The starting design is a helical minibinder of 77 residues, and its target is a DUF995 domain-containing protein from Enterobacterales.

Target sequence: MLSLKFFRFLIISVVLSSTQLMASTEKPVKGRFVITQKGETLNDGSRESITWLFNIDGNGGGALKNSSWHAFFTCDGVYKITQDSGQLEFMWDRNANPKKVCYTPSPQFIMKKENGHWLIKSKLFPWGDGGWEQIEKITEN

Starting design: SDEEVEEYYYQHRRNHARWLRRRFRDEPERLAYALEANRLIRTVEDIKRFFFAVADGDVEALRQLAAELRAKEEAAQ

Co-folded model of the target and the binder:
């Protein structure tokens, strides 16, 4: 004989399962994204700007490459990416970067889409005030 | 290597200082501690502490790091 507690548990499980299925319709973010930061001057006086290229694979991973030749503190490499409610968090994947240390705590980047625009922020050197900046998705032919 | 990272940090301290002035523009106490630490850092262990403290904006961590680095420099004179 099923108790009233079992009946309530089954109903809660069905509702939670249905809610989770509806939430699973969120599309994984995939593609290449680029931002150029103006005004960065290296100690030797070279580049005034840095271009950051993010390659997001849509399967929980991604990679960062930037144009700075002073890459020790820019954390170029492989990331694990979590997506929740349209916000992506880039978590440095230590095992996938065995020869490099990222000297900034995870998440190194946070990205979201708002009002038709992609926005990104970081506390990494040399990112500025920690506010949201617009990042452009590269259009594929 | 650790030595390459330490040399790279030292050569680029001016760029780090410029970044700190933007990051802590409205936080003069944090800025003062961060700038002092930036000038005095020599080791990868302290570089890591520094970047973690800056990322968190932890004024007490910055103050403590700056004080420790100052004491090390004074002891070496």
């Amino acid at each position: 004989m099923l108790s009233l507690k079992f009946f309530r548990f089954l109903i809660i499980s069905v509702v939670l399962s249905s809610t989770q299925l509806m939430a699973s319709t969120e599309k994984p973010v995939k593609g290449r994204f680029v931002i150029t930061q103006k005004g960065e001057t290296l100690n030797d006086g070279s580049r005034e700007s840095i271009t950051w290229l993010f390659n997001i694979d849509g399967n929980g991973g991604g990679a960062l490459k930037n144009s700075s030749w002073h890459a020790f503190f820019t954390c170029d490499g492989v990331y694990k990416i979590t997506q929740d409610s349209g916000q992506l968090e880039f978590m440095w994947d230590r095992n996938a970067n065995p020869k490099k240390v990222c000297y900034t705590p995870s998440p190194q980047f946070i990205m979201k889409k708002e009002n038709g625009h992609w926005l990104i922020k970081s506390k990494l050197f040399p990112w500025g005030d920690g506010g949201w900046e617009q990042i452009e998705k590269i259009t594929e032919n | 290597s650790d030595e390459e990272v330490e040399e790279y940090y030292y050569q680029h301290r001016r760029n780090h200082a410029r970044w700190l002035r933007r990051r802590f523009r409205d936080e003069p106490e944090r800025l003062a501690y961060a700038l002092e630490a930036n000038r005095l850092i020599r080791t990868v262990e302290d570089i890591k502490r520094f970047f973690f403290a800056v990322a968190d904006g932890d004024v007490e961590a910055l103050r403590q790091l700056a004080a420790e680095l100052r004491a090390k420099e004074e002891a070496a004179q």

The binder rests helices 1 and 3 against the target's loops. On helix 1, Val5, Tyr8, Tyr9 and His16 gather around target Phe73, while Trp19 lies against target Phe125 and Pro126. On helix 3, Ile47, Lys48, Phe51 and Phe52 surround target Tyr103, and Ala55 meets target Pro105 and Lys123. All structures and binding changes here come from a prediction model's assessment of each variant's interface, not from measurement. Every mutation is in the binder.

## Variant 1: Y8Q

If Y8Q is made, the binder is predicted to bind worse than the starting design. Tyr8 on helix 1 packs against target His70, Phe72 and Phe73 and hydrogen bonds to the His70 backbone. The variant has no reliable pose, so the contacts of Gln8 are unknown. In this sequence, the ring may help seat the helix on the aromatic patch.

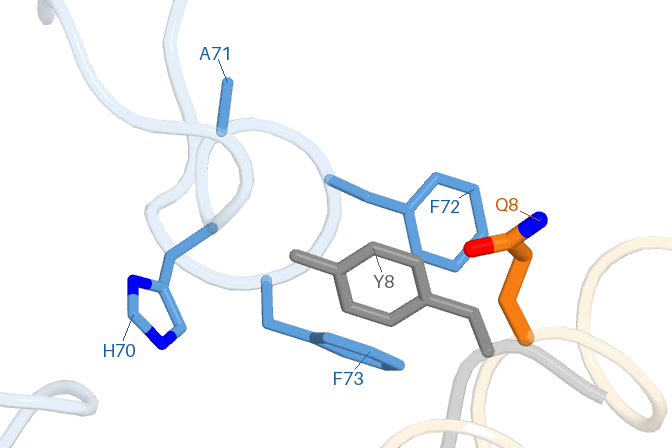
Y8Q beside target His70, Phe72 and Phe73, with the old side chain gray, the new one orange and target residues blue. These views use one predicted model apiece and draw its polar contacts as dashes; the description keeps to bonds found in a majority of the models.

## Variant 2: R22Q

Should the binder carry R22Q, its affinity is expected to fall. Arg22, late in helix 1, forms a salt bridge with target Glu40. Glutamine is shorter and neutral, so lost reach or charge is a plausible cause, although the modelled complex is too uncertain to show where it goes.

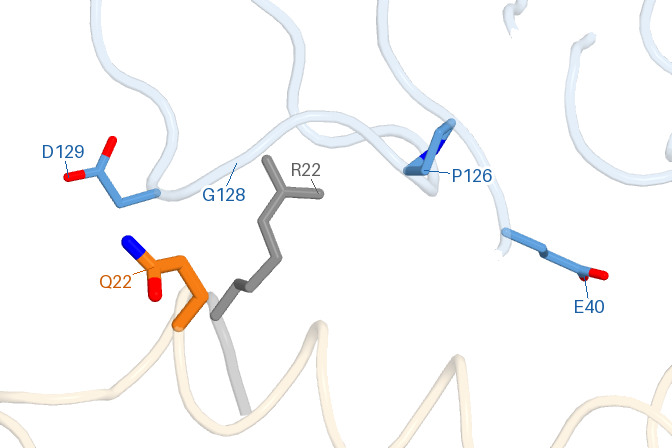
R22Q near target Glu40, Pro126 and Asp129.

## Variant 3: Y8D and F52A

After Y8D and F52A, the model suggests the binder binds more loosely. Both contact helices lose a ring: Tyr8 from the patch around target Phe72, and Phe52 from target Tyr103, Thr104 and Pro105. Aspartate's charge may suit aromatic neighbours poorly, but no dependable pose emerges and the two effects cannot be separated.

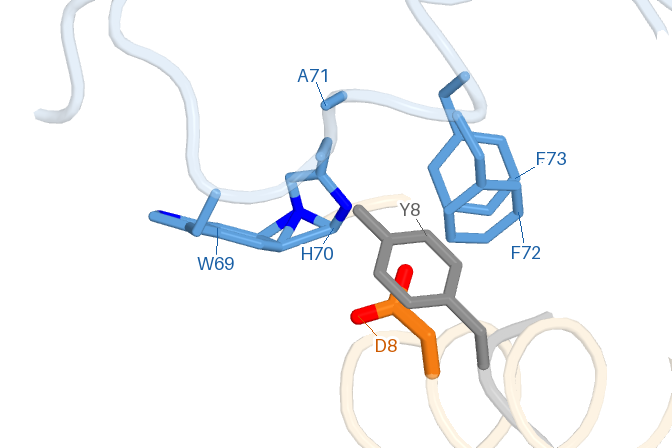
Y8D beside the target stretch from Trp69 to Phe73.

## Variant 4: F52Y and A55G

Due to F52Y and A55G, the predicted interaction is undermined. Tyr52 keeps the packing of Phe52 and adds a backbone-to-backbone hydrogen bond with target Tyr103. Gly55, however, only grazes target Pro105 and Lys123, where Ala55 packed on both and hydrogen bonded to Lys123 through its backbone. Binder Ile47 also leaves target Tyr103. Glycine may loosen helix 3, though either mutation could be responsible.

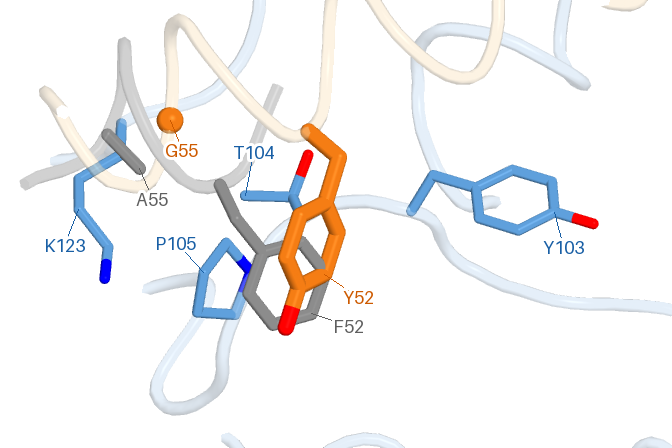
F52Y and A55G with target Tyr103, Thr104, Pro105 and Lys123.

## Variant 5: Y8Q and H16I

Checked in silico, Y8Q with H16I looks like an upgrade on the starting design. Gln8 still packs on target Phe72 and Phe73 but gives up target His70. His16 touched target Phe73 and Phe125, whereas Ile16 rests on Phe125 alone, and binder Arg18 gains contact with target Glu40.

Since Y8Q alone fares worse, H16I makes the difference in this pair, perhaps because a nonpolar side chain suits the target's Phe125 ring better than histidine does. Both mutations carry forward into the current lead.

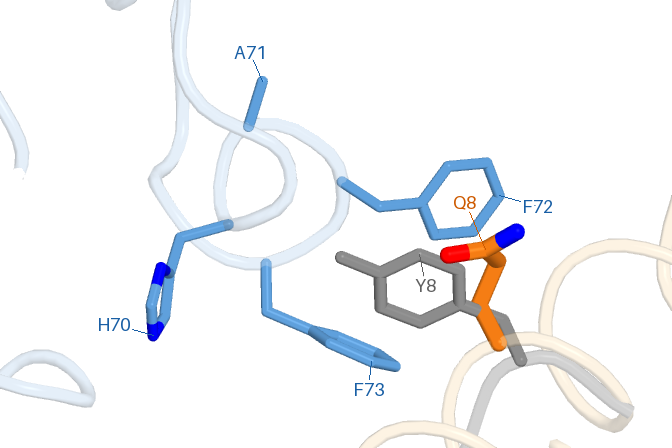
Y8Q with target His70, Ala71, Phe72 and Phe73.

## Variant 6: N15Y and W19A

If N15Y and W19A are made, predicted binding is far worse than for the current lead. There, Trp19 covers target Leu124, Phe125 and Pro126 and hydrogen bonds to the backbone of target Trp127. Ala19 reaches only Phe125. Binder Asn15 hydrogen bonds to target Glu40 and touches Phe125, while Tyr15 spreads over target Glu48, Ile50, Trp69, Phe73 and Pro126. The new ring may fail to replace the indole, or may itself be disruptive.

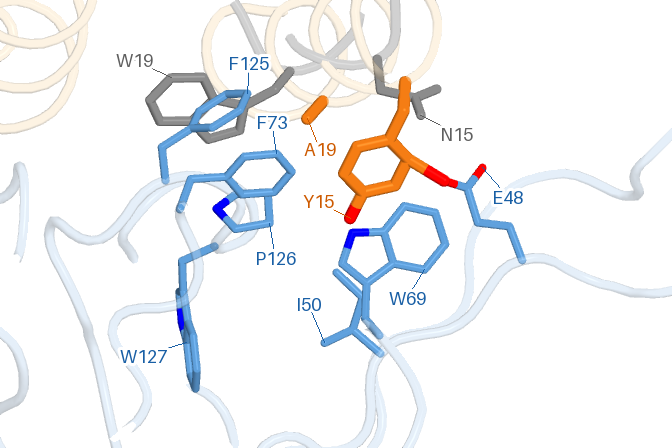
N15Y and W19A among target Trp69, Phe73, Phe125, Pro126 and Trp127.

## Variant 7: Y9W

Should the binder carry Y9W, its computed affinity falls. Either ring at this helix 1 position packs on target Phe73, so the extra bulk finds no new partner. Meanwhile binder Glu4 leaves target Phe72, and binder Arg18 loses its packing and salt bridge with target Glu40. The larger ring may nudge the helix out of place.

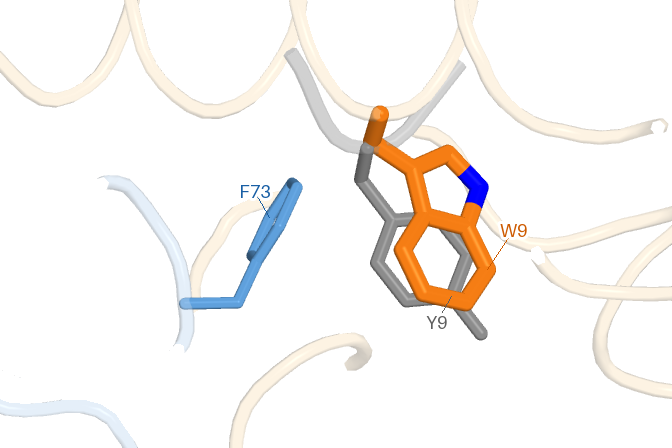
Y9W against target Phe73.

## Variant 8: Q8R

After Q8R, the binder likely binds about as before, according to the model. Arg8 lies against target Phe72 and Phe73 just as Gln8 does. Both have methylene groups that can rest on a ring, which may explain why the added charge matters little. The current lead keeps Gln8.

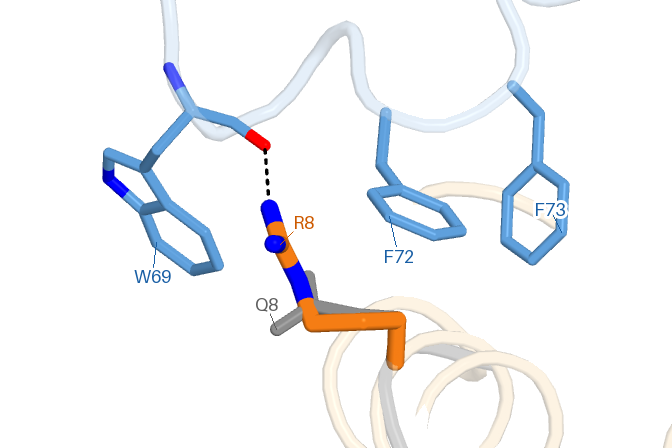
Q8R near target Trp69, Phe72 and Phe73.

## Variant 9: F51Y

Due to F51Y, the modelled interaction is severely undermined. Phe51 on helix 3 contacts both Phe73 and Tyr103 of the target, linking two loops. The variant cannot be placed with confidence. Tyrosine adds only a hydroxyl, so a reasonable inference is that this nonpolar site lacks the room or the hydrogen bond partner for it.

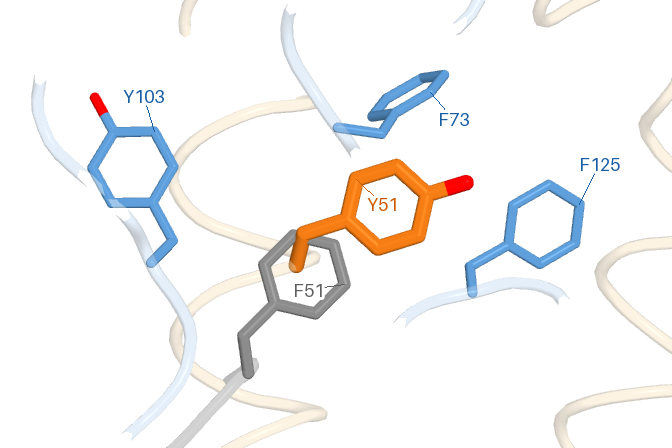
F51Y among target Phe73, Tyr103 and Phe125.

## Variant 10: W19F

Checked computationally, W19F looks like a downgrade. Phe19 packs along the target from Leu124 to Trp127, but it lacks the ring NH with which tryptophan can donate a hydrogen bond, and the bond to the target's Trp127 backbone disappears. Contacts early in helix 1 also rearrange. Together with variant 6, this suggests that the site favors both a broad ring and a donor.

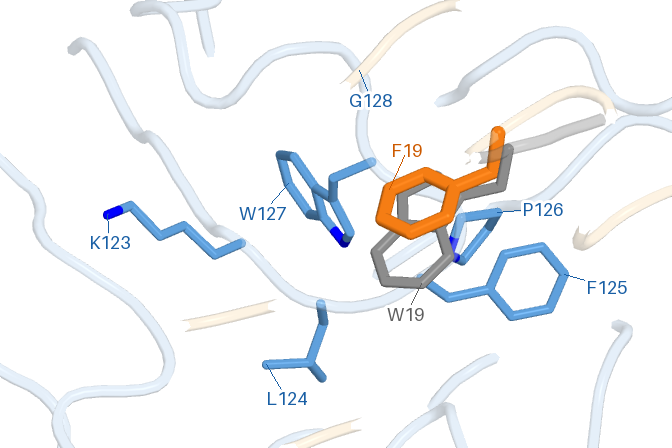
W19F beside the target loop from Lys123 to Gly128.

## Variant 11: R22S and F51M

If R22S and F51M are made, the binder is expected to bind worse. In the current lead, Arg22 hydrogen bonds to the backbone of target Pro126, whereas the short Ser22 merely brushes target Asp129. Met51 keeps the contact with target Tyr103 but trades target Phe73 for Phe72. The cost could lie in the missing hydrogen bond, the swap of a flat ring for a flexible chain, or both.

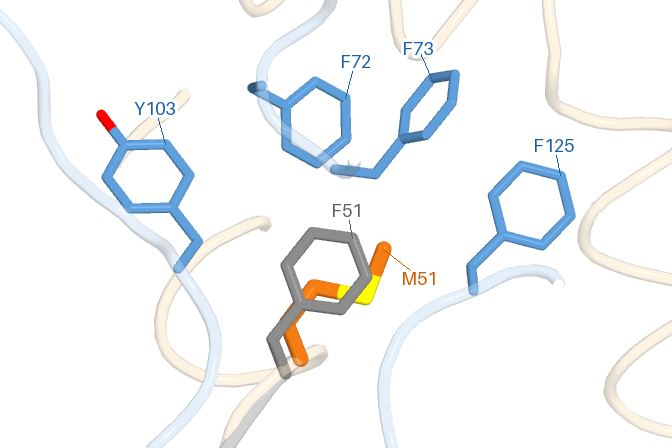
F51M with target Phe72, Phe73, Tyr103 and Phe125.

## Variant 12: H12F

Should the binder carry H12F, its predicted affinity rises. His12 on helix 1 packs on target Trp69 alone, while Phe12 reaches target Phe73 as well. A fully nonpolar ring probably fits this aromatic cluster better.

Binder Val5 and Gln8 leave target Phe73, and Gln8 gains a hydrogen bond to the backbone of target Phe72. The same shift occurs in variants 6 and 10, so it is unlikely to explain the gain by itself. H12F joins the current lead.

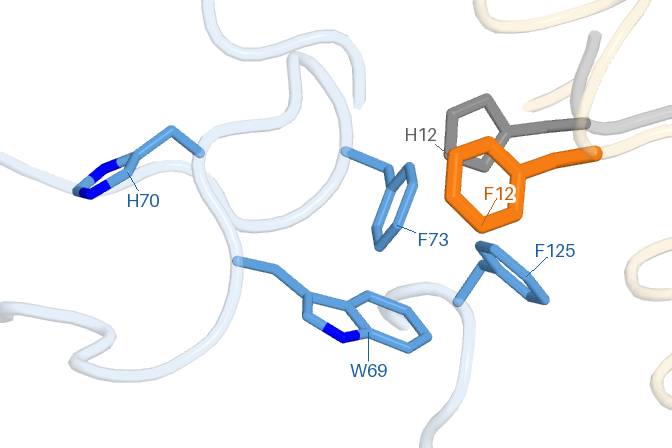
H12F beside target Trp69, His70, Phe73 and Phe125.

## Variant 13: F52T

After F52T, the binder is modelled as binding tighter. Phe52 packed on target Tyr103, Thr104 and Pro105, yet Thr52 only skims Tyr103 and Pro105. The gains lie elsewhere on helix 3: Ile47 now meets target Tyr103, and Asp56 packs on target Pro105 and forms a salt bridge with target Lys123, although binder Ala55 loses its hydrogen bond to that lysine. The smaller residue may let its neighbours settle against the target. F52T is carried forward.

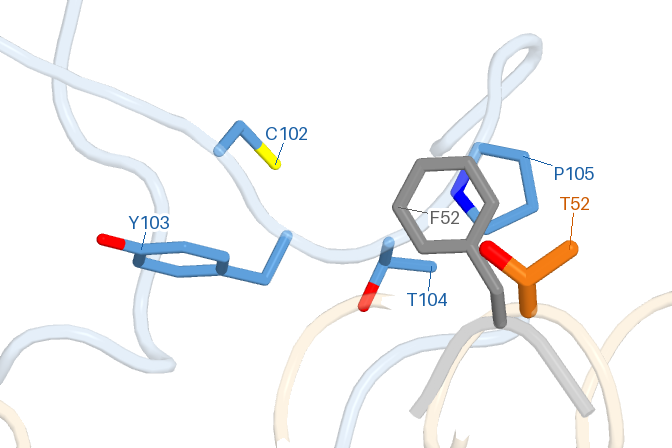
F52T beside the target stretch from Cys102 to Pro105.

## Variant 14: D56N

Due to D56N, the computed interaction is greatly weakened relative to the current lead. Asparagine is close to aspartate in size but uncharged. The salt bridge with target Lys123 and the packing on target Pro105 both go, leaving Asn56 without a stable contact. The pose shifts, separating binder Tyr9 and Phe51 from target Phe72 and breaking the salt bridge between binder Arg25 and target Asp129. The charge at position 56 appears to help orient the whole binder.

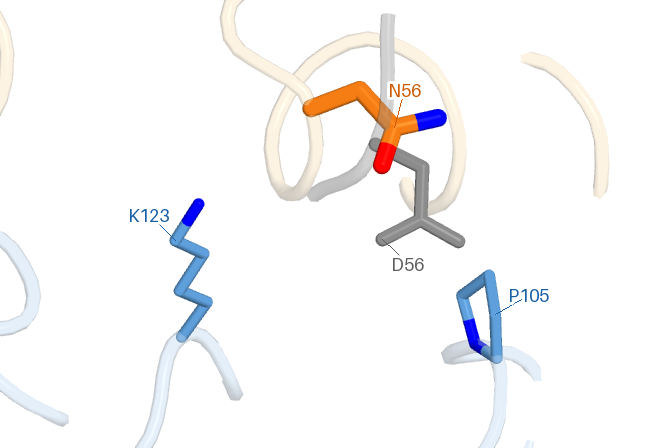
D56N near target Pro105 and Lys123.

## Variant 15: I47P and T52I

Checked in silico, I47P with T52I looks like a major downgrade. In the current lead, Ile47 packs on target Phe72 and Tyr103, while Thr52 makes only glancing contact. The variant yields no trustworthy pose. Proline lacks the backbone NH that a helix needs and may distort helix 3, but neither mutation is tested alone.

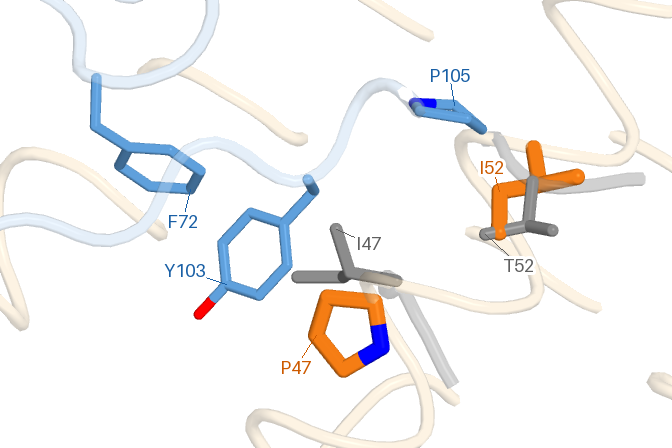
I47P and T52I with target Phe72, Tyr103 and Pro105.

## Variant 16: N15T

If N15T is made, the binder is predicted to bind worse. Asn15 and Thr15 both touch target Phe125, so the local contacts do not explain the result. Elsewhere, binder Tyr9 and Phe51 lose target Phe72, and binder Phe12 trades target Phe73 for Ala71, while binder Val5 and Gln8 pick up contacts on the same loop. Threonine's branching near the backbone may alter how helix 1 sits.

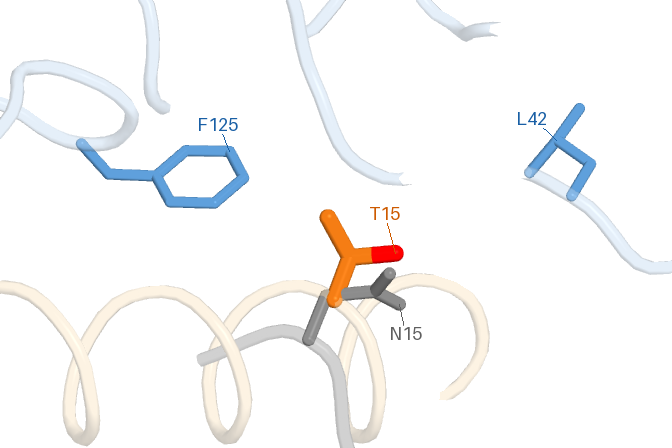
N15T near target Leu42 and Phe125.

## The resulting design and what the target wants

The best design overall is variant 13, which carries Y8Q, H12F, H16I and F52T. It is predicted to bind far better than the starting design, and its interface is modelled with confidence.

Final sequence: SDEEVEEQYYQFRRNIARWLRRRFRDEPERLAYALEANRLIRTVEDIKRFFTAVADGDVEALRQLAAELRAKEEAAQ

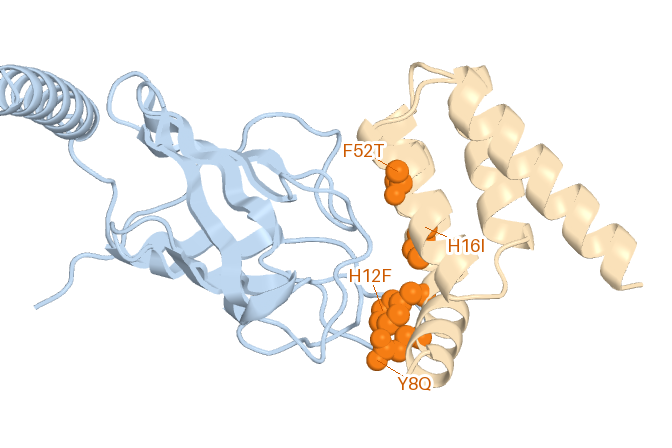
The whole final complex, with the target pale blue, the binder pale orange and the side chains that differ from the start as orange spheres.

The predictions favor nonpolar side chains against the target's aromatic loops. Binder Phe12 covers target Trp69 and Phe73, binder Ile16 rests on target Phe125, and binder Ile47 and Phe51 span target Phe72 and Tyr103. Position 19 does best with tryptophan, which combines packing with a hydrogen bond to the target backbone. Tyrosine is preferred to tryptophan at 9, and asparagine to threonine at 15. With Ile16 present, glutamine and arginine serve about equally at 8.

Around this core, the predictions favor complementary charges, most clearly binder Asp56 opposite target Lys123. Binder Arg18 and Arg25 pair with target Glu40 and Asp129, though neither is varied, and binder Arg22 reaches the backbone of target Pro126. At 52, threonine is favored over phenylalanine despite touching less of the target.

The modelled results argue most directly against adding a hydroxyl to the ring at 51 or neutralizing 56, and also against shortening 19 or 22. Proline at 47 and glycine at 55 are probably best avoided too, although each appears only alongside another mutation.